# Holding on to a loop: a minibinder for a DUF302 protein

How do you hold on to a surface made mostly of loops? Our site, on a DUF302 domain-containing protein from Bacillales, mixes oily side chains with exposed backbone and polar groups. A partner has to cover the former while compensating the latter for any water it displaces.

Our binder has 64 residues. Each design makes one change to the template, meaning the best binder so far. Every structure and outcome here comes from a model's prediction, and none from an experiment.

Here is the target: MPVTAQAVFDRALTLMDEVLETGVIATETPAYYKTKAIQTLNILQLELLPITAVFIPINDLTEPLQVNDRQAYLVLPYGLAAHLLINDDLTISSFFNARYDELKKKYSSVSTPEPIVDVYSVLGVEG

And here is our first template: SAHFRLANGEFTFEEVARRVYRILVEYGGADPETTLRRFKYFAAFNGLSDEDIEAFRRWLEARQ

Predicted complex (target, then binder):
Amino acid sequence: MPVTAQAVFDRALTLMDEVLETGVIATETPAYYKTKAIQTLNILQLELLPITAVFIPINDLTEPLQVNDRQAYLVLPYGLAAHLLINDDLTISSFFNARYDELKKKYSSVSTPEPIVDVYSVLGVEG
Amino acid sequence: SAHFRLANGEFTFEEVARRVYRILVEYGGADPETTLRRFKYFAAFNGLSDEDIEAFRRWLEARQ
Repeated sequence: MPVTAQAVFDRALTLMDEVLETGVIATETPAYYKTKAIQTLNILQLELLPITAVFIPINDLTEPLQVNDRQAYLVLPYGLAAHLLINDDLTISSFFNARYDELKKKYSSVSTPEPIVDVYSVLGVEG
Repeated sequence: SAHFRLANGEFTFEEVARRVYRILVEYGGADPETTLRRFKYFAAFNGLSDEDIEAFRRWLEARQ
């Protein structure tokens, strides 16, 4: 089953609550962050997807993501949390962004196969 | 023959249609109404024309 933007959003809000020690963001203010989250997830997915991927932007949290499940569950929540906090707490935002950068590299090199074939298909050449 | 200029490169209509279908229908399980709605937003995002949207609608319809 595809991972939805909602699943990533819920995890990002939970991370924000844990680090800020607020306990109420995920339950009381999710609507405040929703529009920014949708916009941010489009940017982050475009960053994580292979250059050959056709990107279909989301316009609602119920929509499935195109990144693989490990990127969706392990990487995106940190990148999203960083973006949601940039105007509210730049220090914590920077912490999330550093973690995101770390995880992005870890899972990008393992889980993203390189495209291998378009030159051969176009030219009809074996080499 | 027509190439579409997307955020991440240029593609033919057939390449775009097949990839959109794979993502939204085969992977995402979207019904035809949802698929067309998402394509319209994708088209706006990439500056595609109403003619491109209609071409996709007909292409999608032929697969049902």

## Along the target loop, from Val54 to Glu63

We begin with Phe11Met, in the binder's second strand, where the phenylalanine rests against target Val54. Predicted affinity for the target is reduced, so we keep the template. The model cannot place this variant reliably; perhaps a flexible methionine supports this edge less well than a rigid ring.

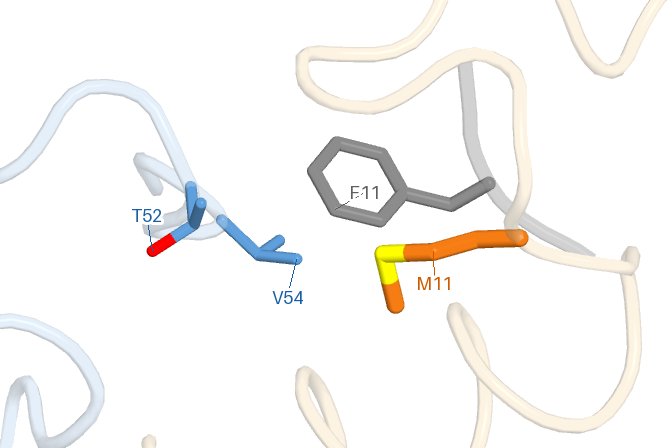
Phe11Met beside target Thr52 and Val54, with the old side chain in gray, the new one in orange and target residues in blue. The close-ups each come from a single predicted structure, whose polar contacts are dashed; the text goes by what most predictions agree on, which may be fewer bonds.

Now take Arg38Asn, in the binder's second helix. The arginine lies against target Glu63 and forms a salt bridge with it. This change is likely a setback. No convincing complex emerges, plausibly because asparagine has neither the charge nor the reach for that pairing.

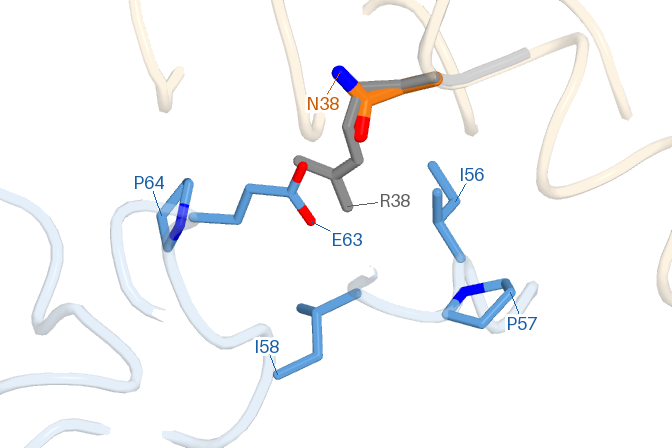
Arg38Asn, laid onto the template's pose, with target Ile56, Pro57 and Glu63.

In the binder's first helix, Arg19Phe replaces another neighbor of target Val54. The modelled hold on the target is looser. The binder's placement becomes uncertain, and we can only suspect that a bulky, rigid ring fits poorly here.

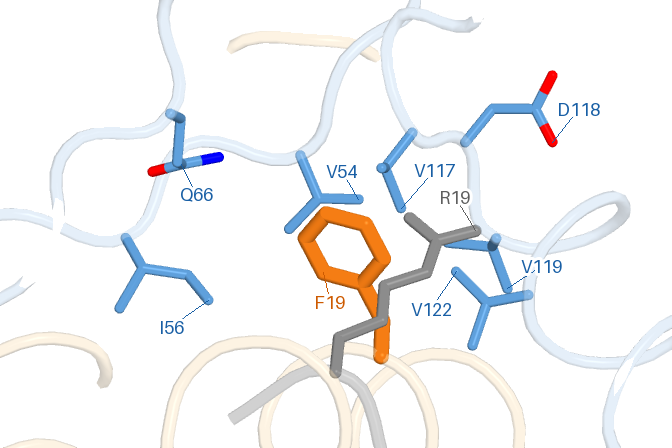
Arg19Phe with target Val54, Ile56, Gln66 and Val119.

Back in the second helix, Tyr41Asn removes a ring that lies across target Pro57, Ile58 and Asn59. We compute tighter binding, and this design becomes the template.

The new asparagine makes a hydrogen bond to target Asn59. Elsewhere, binder Asn8 gains a hydrogen bond to the backbone of target Thr52, and binder Ile23 and Arg38 reach target Val54 and Ile56, respectively, although binder Phe42 leaves target Pro57. A small polar side chain may let the binder settle more closely along the loop.

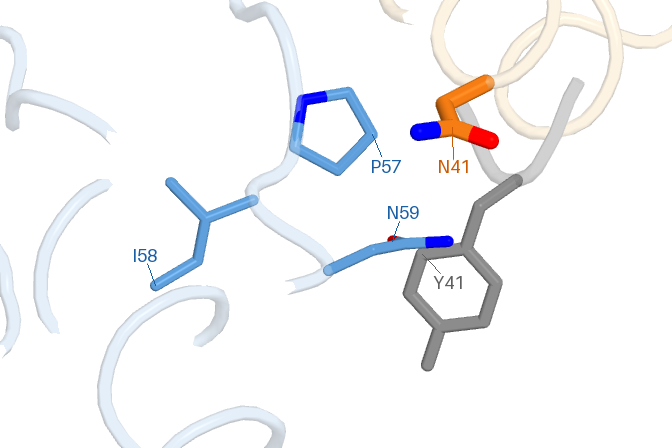
Tyr41Asn with target Pro57, Ile58 and Asn59.

## The Phe55 patch and the binder's helices

One turn along that helix, Phe45Ala trims a ring that touches target Leu46, Phe55 and Pro57. Predicted affinity is greatly reduced. The model finds no dependable arrangement, presumably because a methyl group cannot cover such a broad hydrophobic patch.

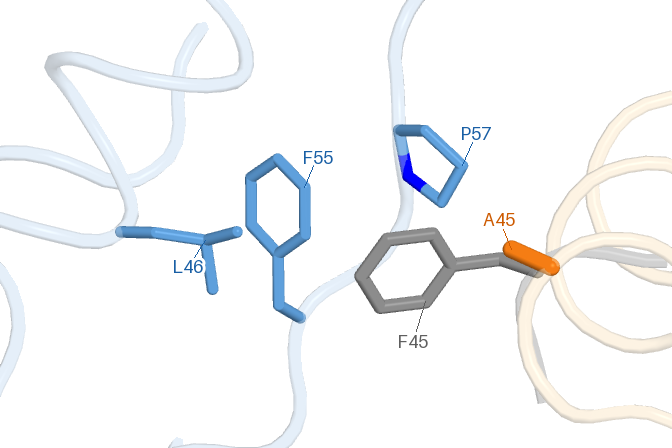
Phe45Ala, laid onto the template's pose, with target Leu46, Phe55 and Pro57.

Tyr27Glu sits toward the end of the first helix, where the template's tyrosine leans on target Val119. It is likely an improvement, and we carry it forward alongside Tyr41Asn. The glutamate only grazes target Pro2, so the contacts do not explain the gain. A charged group may simply suit this peripheral position.

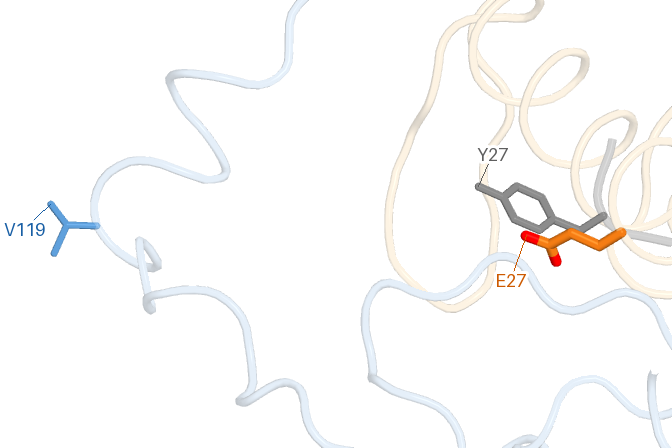
Tyr27Glu with target Val119.

Ile23Val takes one carbon from a first-helix side chain that touches target Val54, Ile56 and Gln66. The expected effect is a looser hold. Valine keeps target Ile56 and Gln66 but loses Val54. Binder Val20 also parts from target Ile56, binder Phe42 from target Phe55, and binder Arg38 from the backbone of target Pro57. That extra carbon seems to help seat both helices.

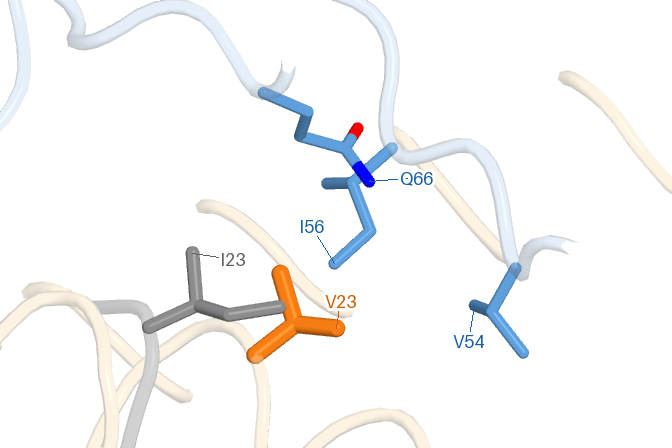
Ile23Val with target Val54, Ile56 and Gln66.

With Arg38Trp we return to the second helix. In this template, the arginine hydrogen-bonds to the backbone of target Ile56 and Pro57, lies against Ile56 and Glu63, and keeps its salt bridge. Computed binding is far weaker, and no clear pose remains. Tryptophan offers bulk, but probably cannot replace that network of charge and hydrogen bonds.

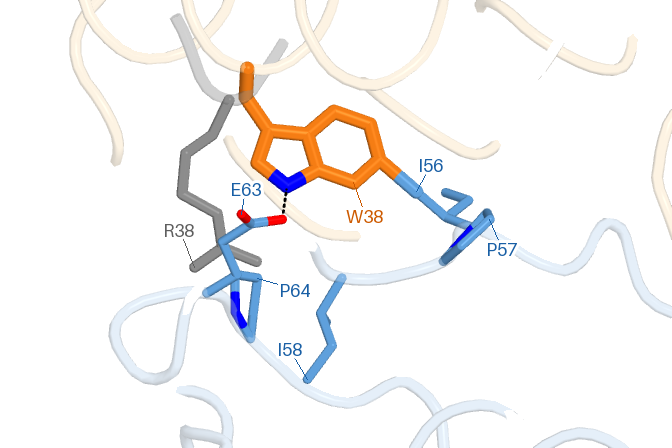
Arg38Trp with target Ile56, Pro57, Glu63 and Pro64.

Phe45Leu puts a branched side chain where the binder's ring meets target Leu46, Phe55 and Pro57. Predicted affinity falls sharply, and the model cannot settle on a complex. Being hydrophobic is apparently not enough; this patch seems to need a broad, flat face.

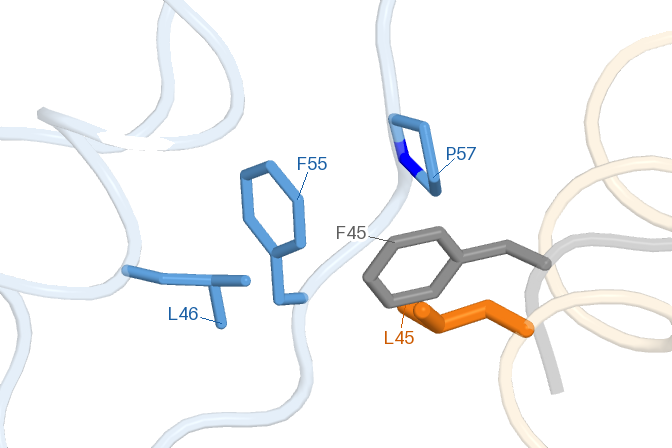
Phe45Leu with target Leu46, Phe55 and Pro57.

## The binder's amino terminus and the surface around target Ile56

Ser1Gln alters the binder's first residue, in a loop that makes no lasting contact with the target. It is likely a wash, and the template stays. The pose shifts, but glutamine finds no steady partner either, which may be why little changes.

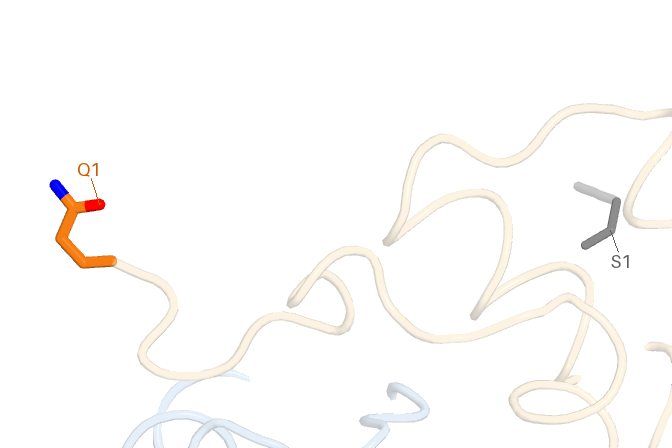
Ser1Gln, with the old binder laid onto the new pose and no target residue near enough to draw.

Val20Glu introduces a charge where the binder's first helix rests on target Ile56. The predicted hold is much looser. We get no trustworthy pose, and a likely reason is the cost of stripping water from a carboxylate to set it against hydrocarbon.

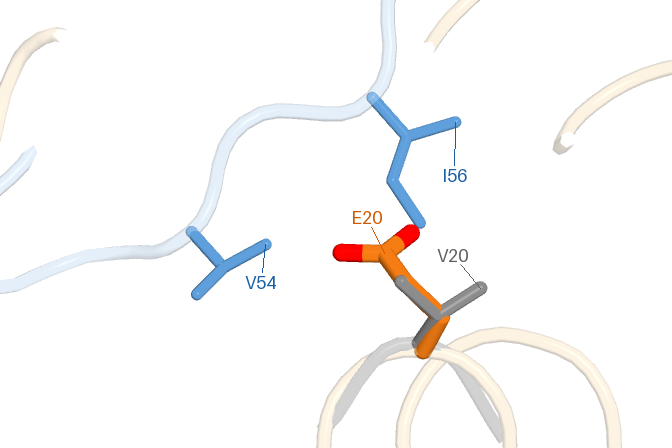
Val20Glu, laid onto the template's pose, with target Val54 and Ile56.

What about Val20Phe, which gives that same contact with target Ile56 a larger nonpolar side chain? Binding is computed to be far weaker, again without a well-defined complex. Together with the glutamate, this suggests a tight space suited to something both small and hydrophobic.

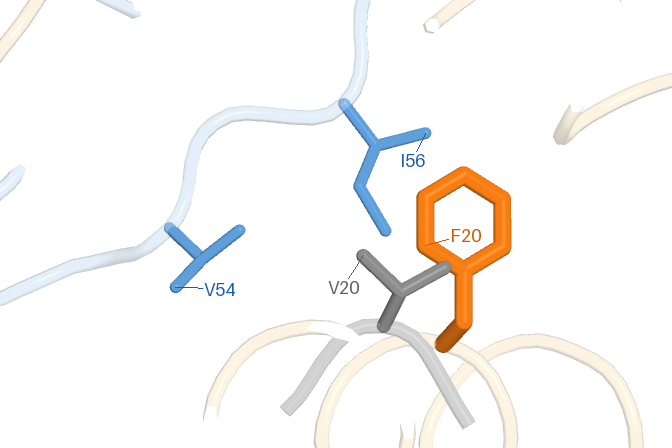
Val20Phe with target Val54 and Ile56.

Arg38Lys keeps the positive charge of the binder residue that engages target Glu63 and the backbone of Ile56 and Pro57. Predicted affinity is greatly reduced, and the placement is uncertain. So charge alone seems insufficient. Arginine's flat guanidinium group can donate hydrogen bonds across a wider span than lysine's amine.

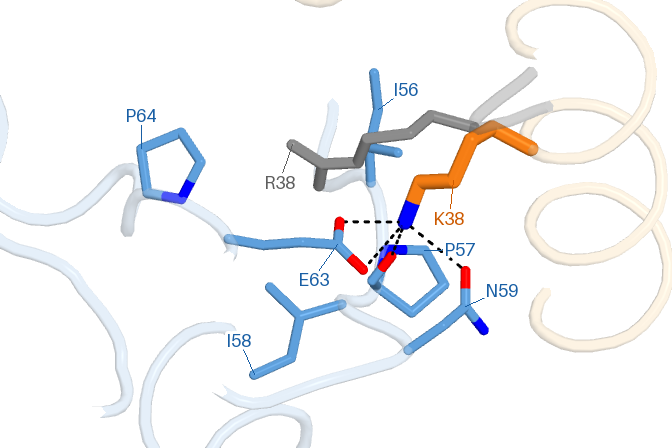
Arg38Lys with target Ile56, Pro57, Asn59 and Glu63.

Phe42Val shrinks a second-helix residue that covers target Val54, Phe55 and Ile56. This is likely a major setback. The model offers no reliable docking, and valine is probably too short to fill the space left by the ring.

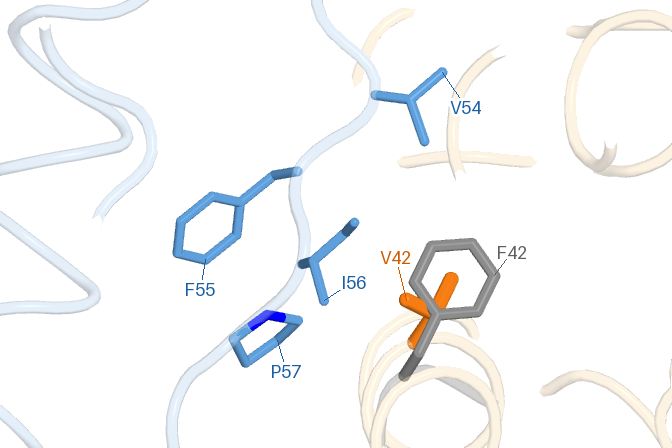
Phe42Val with target Val54, Phe55, Ile56 and Pro57.

Phe42Met offers those same target residues a longer, flexible chain in place of the ring. The modelled hold is much looser than the template's.

Methionine touches target Ile56 and Pro57, giving up Val54 and Phe55. Binder Phe11 picks up target Thr52 and Val54, but binder Ile23 loses target Val54, and binder Arg38 loses its hydrogen bond to the backbone of target Ile56. The ring's shape may keep the surrounding contacts in register.

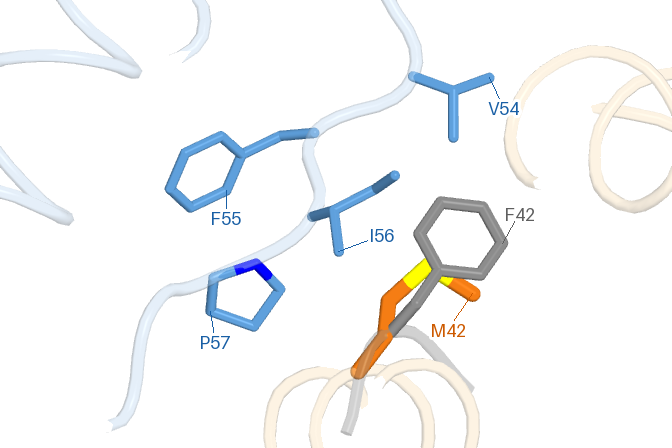
Phe42Met with the target stretch from Val54 to Pro57.

## The flanks, at target Leu46, Pro2 and Thr52

Phe45Trp enlarges the binder's ring over target Leu46, Phe55 and Pro57. Computed binding is essentially unaltered, so the template keeps phenylalanine. In a shifted pose, tryptophan retains those contacts and adds target Asn42. Set beside alanine and leucine, it suggests that an aromatic face matters here, while extra area adds little.

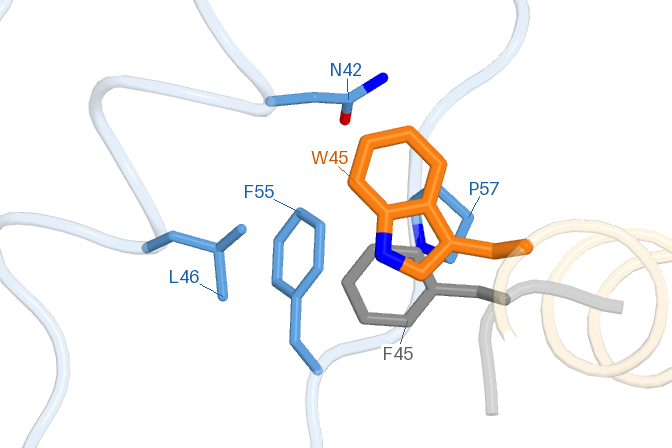
Phe45Trp with target Asn42, Leu46, Phe55 and Pro57.

Gly28Gln adds a side chain at the end of the first helix, where glycine has no persistent target contact. Predicted affinity improves, and this becomes the template.

Glutamine nestles against target Pro2 and Pro64. Binder Asn8 now also rests against target Thr52, while binder Arg38 gives up its hydrogen bond to the backbone of target Pro57. The gain plausibly comes from a wider interface, and glutamine may also steady the helix.

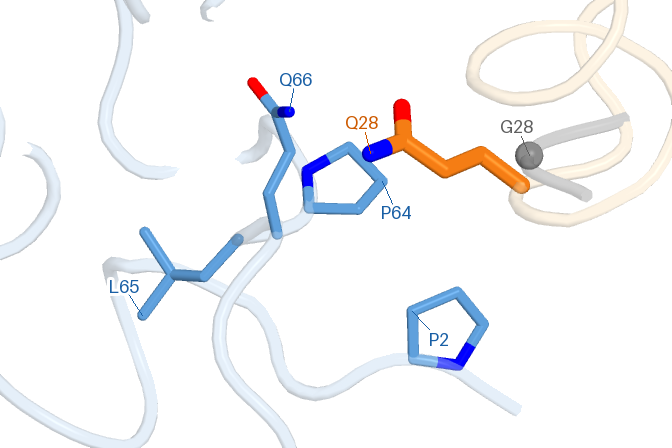
Gly28Gln with target Pro2, Pro64, Leu65 and Gln66.

Ile53Val shortens a residue in the binder's third helix that has no regular contact with the target. The change is likely a wash, and we leave it behind. Valine does not engage the target either, and the fold apparently tolerates the missing carbon.

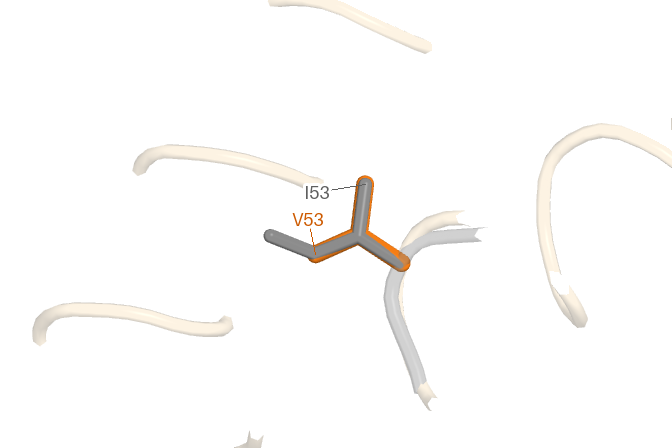
Ile53Val, with the old binder laid onto the new pose and no target residue close enough to show.

Arg19Ser removes a long first-helix side chain that, in this template, touches target Val54 and hydrogen-bonds to the backbone of target Thr52. The expected hold is neither appreciably tighter nor looser, so arginine stays. Serine loses the hydrogen bond but still meets target Val54. This suggests that phenylalanine's trouble here came from its ring, more than from the missing charge.

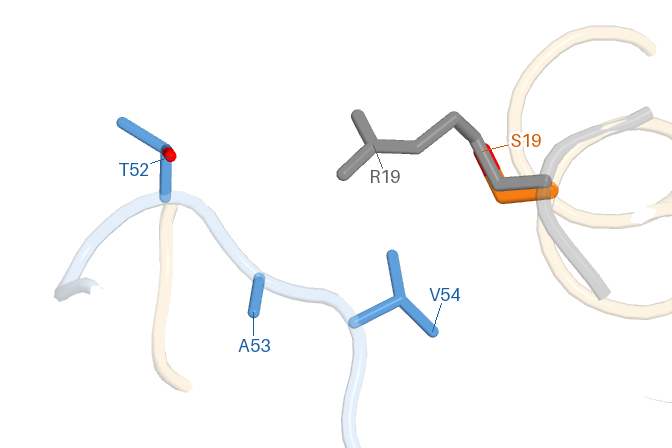
Arg19Ser with target Thr52, Ala53 and Val54.

## The interface as a whole

The best design in the series carries Tyr27Glu + Gly28Gln + Tyr41Asn, and it is predicted to bind far better than our first template.

Its sequence is: SAHFRLANGEFTFEEVARRVYRILVEEQGADPETTLRRFKNFAAFNGLSDEDIEAFRRWLEARQ

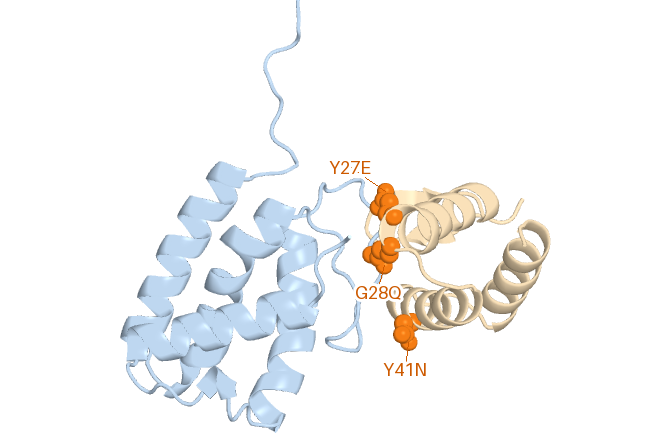
The whole final complex, with the target in pale blue, the binder in pale orange and the side chains of Tyr27Glu + Gly28Gln + Tyr41Asn as orange spheres.

So what does this target want? The predictions favor a closely fitted hydrophobic surface against its loop from Val54 to Pro57. On the binder, that means a small valine at 20, isoleucine at 23, phenylalanine at 42 and an aromatic ring at 45, along with arginine at 38 to pair with target Glu63. Binder Asn8 bonds to the target backbone, Leu24 touches target Ile56, and Arg37 also pairs with target Glu63, though none of these is varied here.

Around that core, the predictions favor polar binder residues: asparagine at 41 facing target Asn59, glutamine at 28 against target Pro2 and Pro64, and glutamate at 27. They argue against methionine at 11, phenylalanine at 19 and a shorter side chain at 23. Most strongly, they warn against an acid or a large ring at 20, giving up the rings at 42 and 45, and replacing the arginine at 38, even with lysine.